Scientist: The target is a Sel1 repeat family protein from Morganella.

Target sequence: MQNIELLNIKAIQGETNAQFLLGTLYLTGRYGVKKDIEKGKYYLRIAAGKGDSDAKRFLALQYYNEKDYIEFLTLFYEYCRDIIEQSAE

Starting minibinder: MLSEEEEEELAEFLEELFDGEEFDEYVEVVKERTGSDDSPEEIKRMFRSGKRGFISALSPLFRRLLR

This is the structural model for those sequences.
């Protein structure tokens, strides 16, 4: 709870890990955060667009739960590309 | 946090998807949406080989949430 305001400030400042965490909290409604799927997706898309592989995976899981299989597979592909490119150095 | 049951359900879904008649169409849509230079067959191999790593990695995501 105490860290939610700092997390929000860091996410607004553009810190990718904060954007990932805040997005997941909005999707799940944990730690007293009011569940808000659209806000969760908003922040996860930003983090994913900046290359956060965890954000891509979590956003993909959300699309799978929504049965949005094209969106799910699109993110799954991008995750696979990340792993391949990380291995190639 | 995904349970072991939810991970198994996702694994089963992916196996059915990869063996399904619609998989070729999904791969073409993904290739077009991403602008990928990978061939459709390369994309299929990436999905098949990346399945378990993708599913496994979801569990570590929930550990990040719990911190």
């Amino acid at each position: 709870m105490q860290n939610i305001e700092l997390l929000n400030i860091k996410a607004i400042q553009g810190e990718t890990n904060a954007q990932f965490l805040l997005g997941t909290l909005y999707l799940t409604g944990r730690y007293g955060v009011k569940k808000d799927i659209e806000k969760g997706k908003y922040y996860l898309r930003i983090a994913a667009g900046k290359g956060d592989s965890d954000a891509k995976r979590f956003l993909a899981l959300q699309y799978y739960n929504e049965k949005d299989y094209i969106e799910f597979l699109t993110l799954f592909y991008e995750y696979c590309r990340d792993i391949i490119e990380q291995s190639a150095e | 946090m995904l349970s072991e049951e939810e991970e198994e359900e996702l694994a089963e879904f992916l196996e059915e998807l990869f063996d399904g008649e619609e998989f070729d169409e999904y791969v073409e849509v993904v290739k077009e949406r991403t602008g990928s230079d990978d061939s459709p067959e390369e994309i299929k191999r990436m999905f098949r080989s990346g399945k378990r790593g993708f599913i496994s990695a979801l569990s570590p995501l929930f550990r990040r949430l719990l911190r």

Colleague: Every structure and outcome here comes from computation, and none from measurement.

Scientist: What does alanine in place of Val29 do in the binder's second helix?

Colleague: The predicted effect is neutral, so the starting design remains our template. Valine rests against the target's Ile70, and the smaller alanine still reaches it.

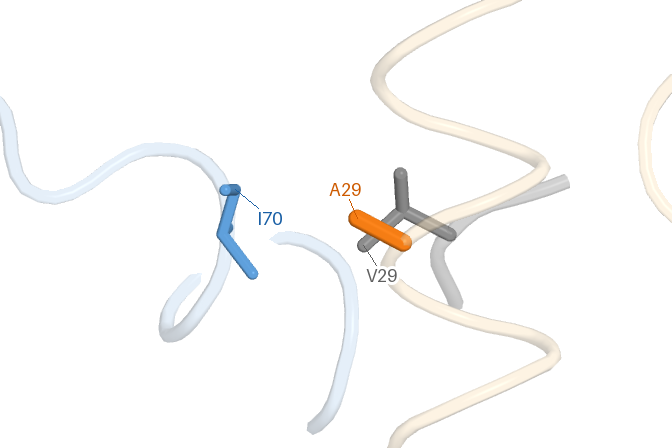
Alanine in place of Val29 beside target Ile70, with the old side chain gray, the new one orange and the target blue. These views use one predicted model apiece and draw its polar contacts as dashes; the text counts only contacts that most of the models share.

Scientist: And phenylalanine in place of Leu65, in helix 4?

Colleague: Also neutral. Leucine packs against target Thr24, whereas phenylalanine only grazes target Phe20 and Leu21. The binder's Leu61 and Arg64 lose some contacts too, at no apparent cost.

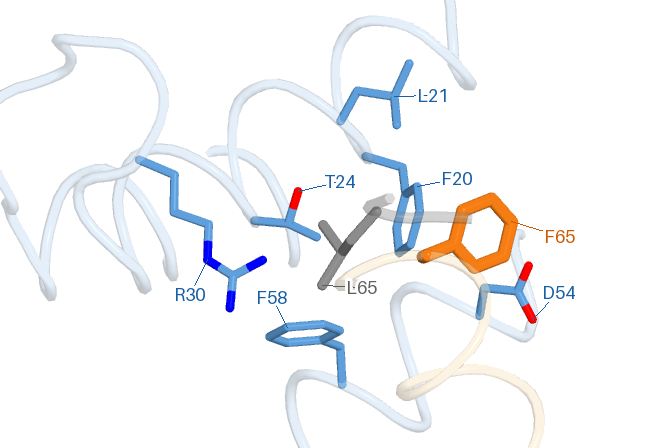
Phenylalanine in place of Leu65, near target Phe20, Leu21 and Thr24.

Scientist: What about isoleucine in place of Leu10 in helix 1, with glutamine in place of Arg33 in helix 2?

Colleague: The prediction hardly changes. Isoleucine keeps leucine's contact with target Tyr64. Glutamine preserves arginine's hydrogen bond to target Thr74, but gives up the packing on Ile70 and, being uncharged, the salt bridge to Glu71.

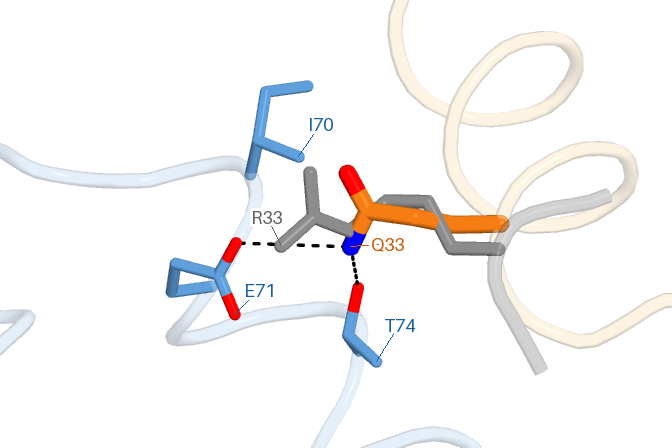
Glutamine in place of Arg33, with target Ile70, Glu71 and Thr74.

Scientist: Suppose we have arginine in place of Val29 and lysine in place of Arg33?

Colleague: That variant is neutral as well. Arg29 lies against target Ile70 as valine does. Lys33 leaves Ile70, but its positive charge maintains the salt bridge to target Glu71, and it touches Thr74 without the hydrogen bond.

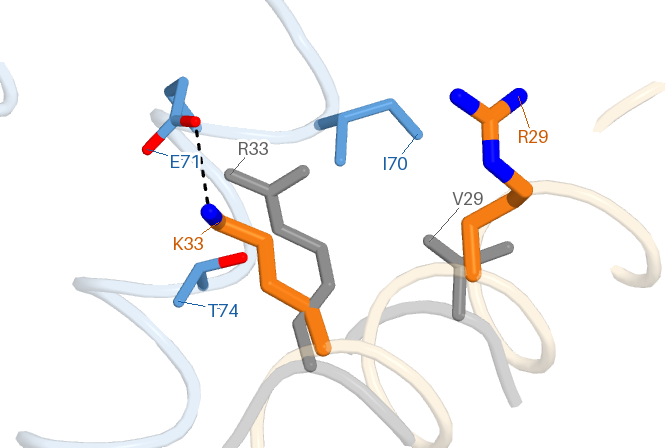
Arginine in place of Val29 and lysine in place of Arg33, with target Ile70, Glu71 and Thr74.

Scientist: How about phenylalanine in place of Arg33, plus arginine in place of Lys51 in helix 3?

Colleague: The predicted effect is strongly negative. No reliable binding arrangement emerges, so the new contacts are unknown. Lys51 only brushes target Phe76, while Arg33 makes polar links to target Glu71 and Thr74 that phenylalanine cannot. That may be the trouble, but neither mutation is tested alone.

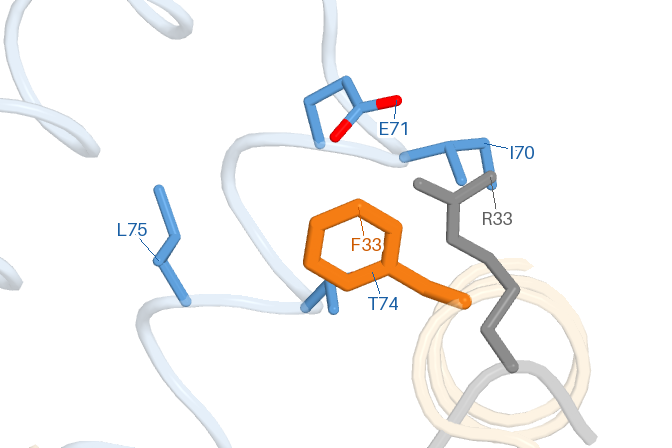
Phenylalanine in place of Arg33, overlaid on the template's pose near target Ile70, Glu71 and Thr74.

Scientist: What happens with tyrosine in place of Leu14 in helix 1 and tryptophan in place of Arg64 in helix 4?

Colleague: Together they have a negative predicted effect. Leucine packs against target Phe72 and Phe76, which the more polar tyrosine scarcely meets. Tryptophan loses arginine's salt bridges to target Asp52 and Asp54, its hydrogen bond to Asn17 and its packing on Phe20, and merely skims Thr28 and Arg30. Either mutation could be responsible.

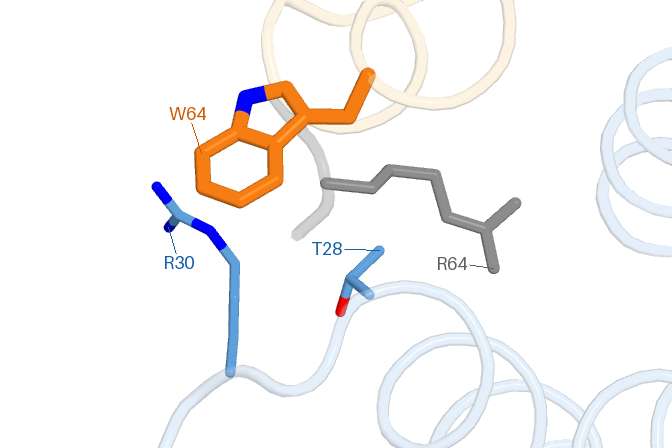
Tryptophan in place of Arg64 near target Thr28 and Arg30, with the old binder overlaid on the new pose.

Scientist: And glutamine in place of Leu58, in the loop after helix 3?

Colleague: The predicted effect is positive, and this variant becomes the template. Leucine leans on target Arg57, while glutamine has no lasting target contact. Elsewhere, binder Ile55 gains a backbone hydrogen bond to Arg57, and binder Met1 and Pro60 meet target Phe58 and Phe20 respectively, though binder Leu61 leaves Phe58. A polar residue comfortable in water may let the loop settle differently.

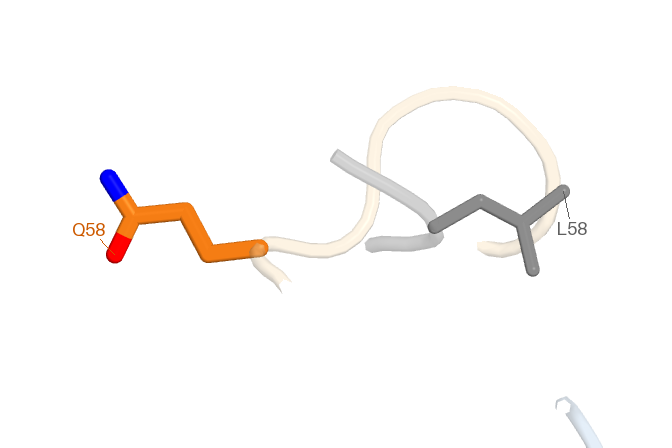
Glutamine in place of Leu58, with the old binder overlaid on the new pose.

Scientist: What of glutamine in place of Thr34 in helix 2, with methionine in place of the binder's Leu61 in helix 4?

Colleague: The pair has a large negative effect in the prediction. Glutamine retains threonine's contacts with target Tyr77 and Glu78, adding Thr74 and a hydrogen bond to Glu78. Methionine, like leucine, only grazes the target around Leu21 and Thr24. Binder Met1 loses target Phe58, but the contacts don't explain so large a drop.

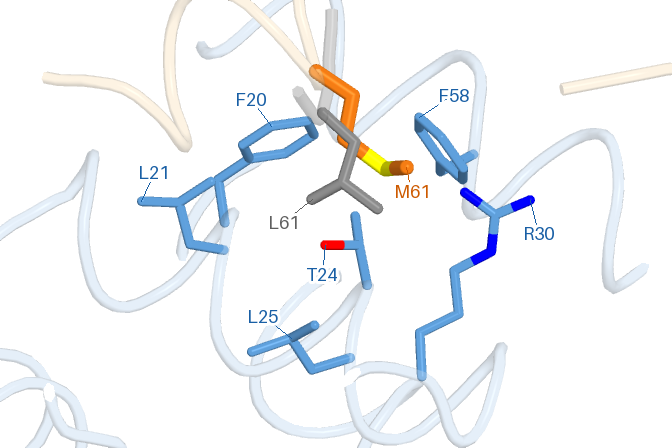
Methionine in place of binder Leu61, near target Phe20, Leu21, Thr24 and Arg30.

Scientist: What does valine in place of Leu14 do?

Colleague: Its predicted effect is strongly negative. Valine still touches target Phe72 and Phe76, while binder Met46 loses target Cys80. Perhaps the shorter, beta-branched side chain fills the space less well or suits the helix less, though the contacts leave this open.

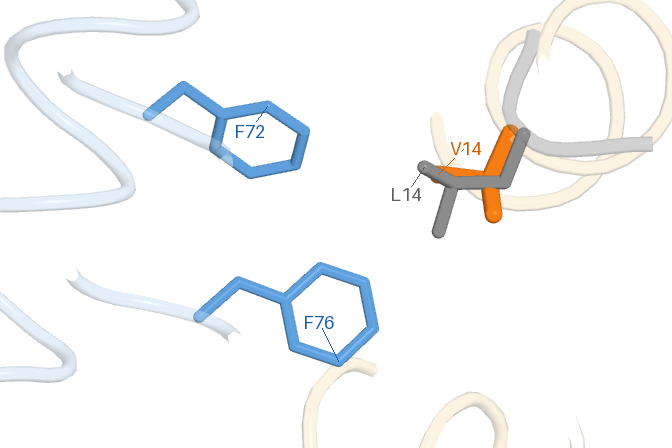
Valine in place of Leu14, beside target Phe72 and Phe76.

Scientist: And serine in place of Phe54, in helix 3?

Colleague: A large negative effect is predicted. Phenylalanine nestles among target Arg57, Ala60, Leu61, Phe72, Phe76 and Tyr79, with a backbone hydrogen bond to Arg57. Small, polar serine keeps only a faint touch on Arg57, presumably leaving that mostly hydrophobic pocket unfilled.

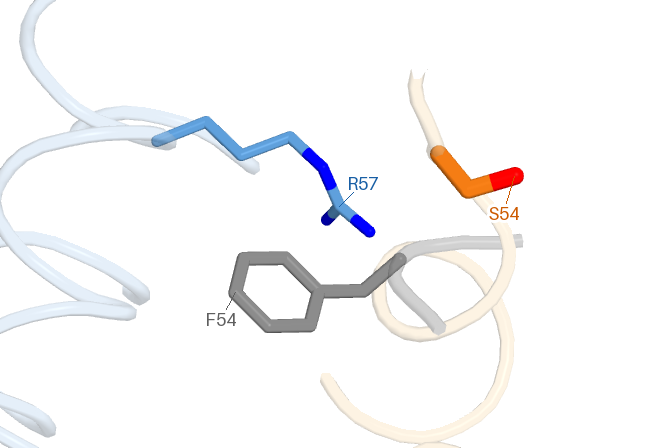
Serine in place of Phe54 near target Arg57, with the old binder overlaid on the new pose.

Scientist: How does glutamine in place of Phe54 fare?

Colleague: It too is strongly negative. Despite its length, glutamine hardly reaches target Arg57 and loses the ring's other partners. Binder Ile55 and Ala57 also let go of Arg57. A flexible amide seems a poor match for this pocket.

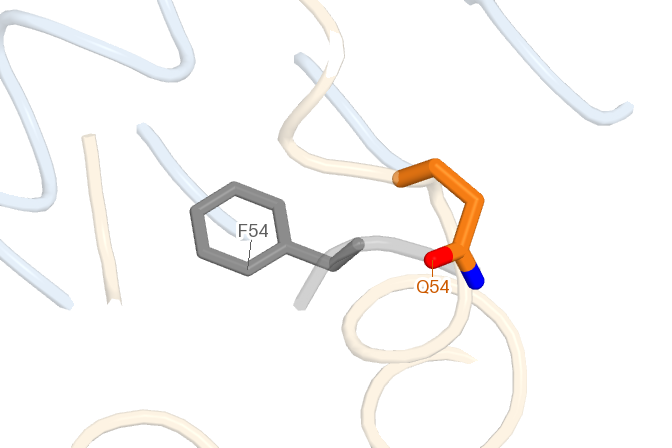
Glutamine in place of Phe54, with the old binder overlaid on the new pose.

Scientist: What about lysine in place of Phe62, in helix 4?

Colleague: The predicted effect is neutral. Both side chains just brush target Tyr31, which may be why such different chemistry is tolerated. The template keeps phenylalanine.

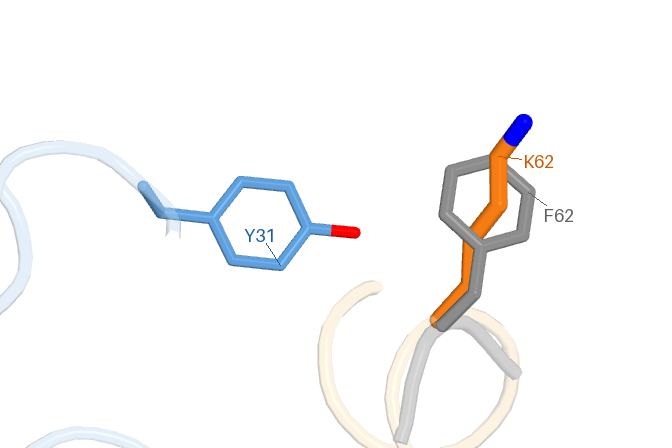
Lysine in place of Phe62, beside target Tyr31.

Scientist: And phenylalanine in place of Ile55 in helix 3, together with isoleucine in place of Leu65?

Colleague: This comes out strongly negative. Position 55 trades its backbone hydrogen bond to target Arg57 for packing on the target's Leu61, and position 65 loosens against target Leu21. Binder Ala57 and Pro60 also lose contacts, suggesting a disturbed loop, but the blame can't be assigned to one mutation.

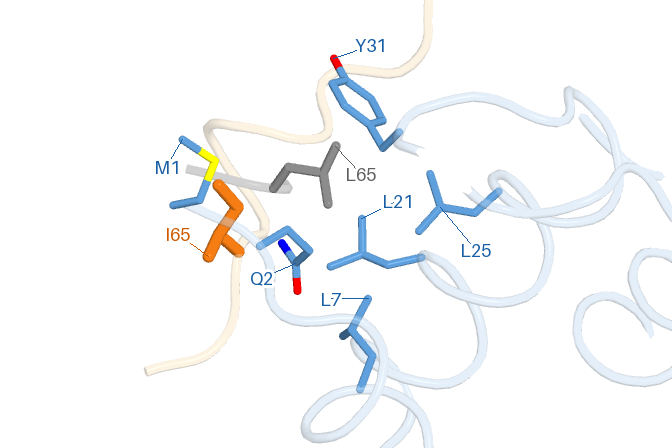
Isoleucine in place of Leu65, near target Leu21, Leu25 and Tyr31.

Scientist: What does histidine in place of Phe54 give?

Colleague: A sharply negative predicted effect. Of phenylalanine's target partners, histidine holds only Tyr79, and binder Asp38 loses its salt bridge to target Arg81. Taken with serine and glutamine, this suggests the pocket needs hydrophobic bulk that a smaller, polar ring lacks.

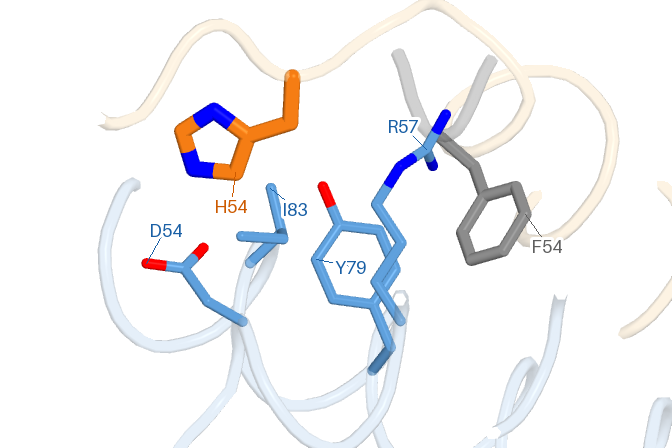
Histidine in place of Phe54 near target Arg57 and Tyr79, with the old binder overlaid on the new pose.

Scientist: How about phenylalanine in place of both Leu14 and Lys51?

Colleague: The predicted effect is positive, and both mutations join the template. Phe14 keeps leucine's contacts with target Phe72 and Phe76, and Phe51 packs against Phe76, which lysine only grazes. Binder Leu10 and Phe13 also gain contact with Phe72. The rings plausibly build a fuller aromatic cluster, although their separate contributions are unknown.

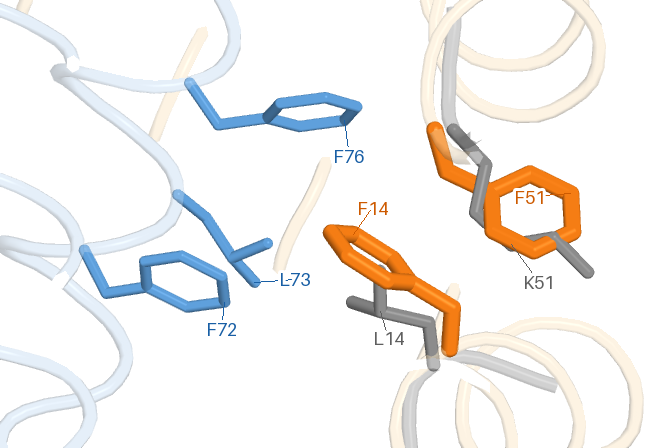
Phenylalanine in place of Leu14 and Lys51, with target Phe72, Leu73 and Phe76.

Scientist: And phenylalanine in place of the binder's Leu61?

Colleague: Essentially no effect is predicted, so leucine stays. Leucine rests on target Arg30, while the ring spreads over target Leu21, Thr24, Leu25 and Tyr31, and binder Leu65 loses Tyr31. Broader contact here brings no evident gain.

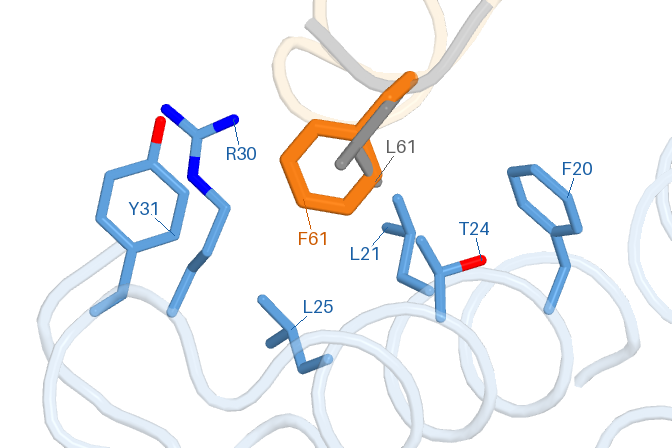
Phenylalanine in place of binder Leu61, near target Leu21, Thr24, Leu25, Arg30 and Tyr31.

Scientist: What about leucine in place of Glu7 in helix 1, with isoleucine in place of Met46 in helix 3?

Colleague: Their predicted effect is strongly negative. Neither residue at position 7 stays in contact with the target. Methionine stretches across target Tyr77, Cys80, Arg81 and Ile84, whereas isoleucine misses Cys80 and Arg81. Binder Phe51 also loses target Phe76, and binder Arg33 and Phe54 lose hydrogen bonds. Isoleucine's shorter reach is a plausible cause, but the other mutation may contribute.

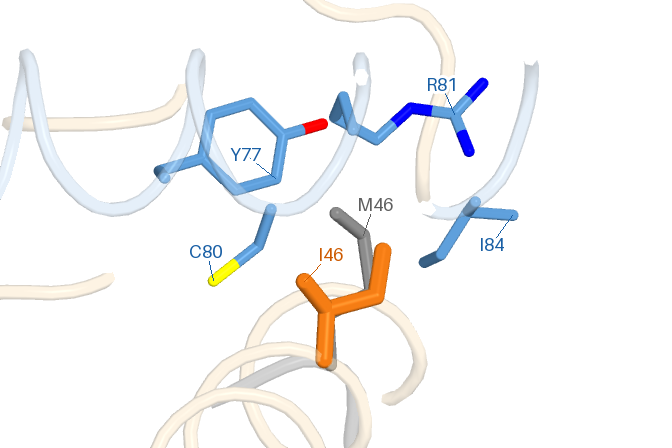
Isoleucine in place of Met46, with target Tyr77, Cys80, Arg81 and Ile84.

Scientist: Which design is best overall?

Colleague: The one with glutamine in place of Leu58 and phenylalanine in place of Leu14 and Lys51. It is predicted to be far better than the start, with a confidently modelled interface.

Its sequence: MLSEEEEEELAEFFEELFDGEEFDEYVEVVKERTGSDDSPEEIKRMFRSGFRGFISAQSPLFRRLLR

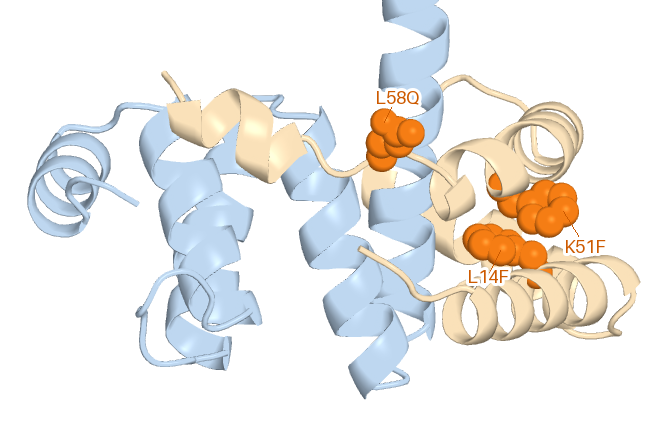
The final complex, with the target pale blue, the binder pale orange and the mutated side chains Phe14, Phe51 and Gln58 as orange spheres.

Scientist: So what does this target want from a binder?

Colleague: The predictions favor hydrophobic packing around target Phe72 and Phe76, with binder Phe54 in the pocket and Phe14 and Phe51 together alongside. They favor keeping the binder's long Met46 against target Tyr77 and Cys80, and polar glutamine at binder position 58, with nearby backbone hydrogen bonds to target Arg57. Binder position 33 accepts arginine, lysine or glutamine, and the best design retains salt bridges from Asp38 to target Arg81 and from Arg64 to target Asp52 and Asp54.

Binder positions 29, 61, 62 and 65 tolerate some change without benefit. The clearest things to avoid are polar residues at 54 and valine at 14. Phenylalanine at 33 or 55, isoleucine at 46 and tryptophan at 64 are also suspect, though only from paired mutations.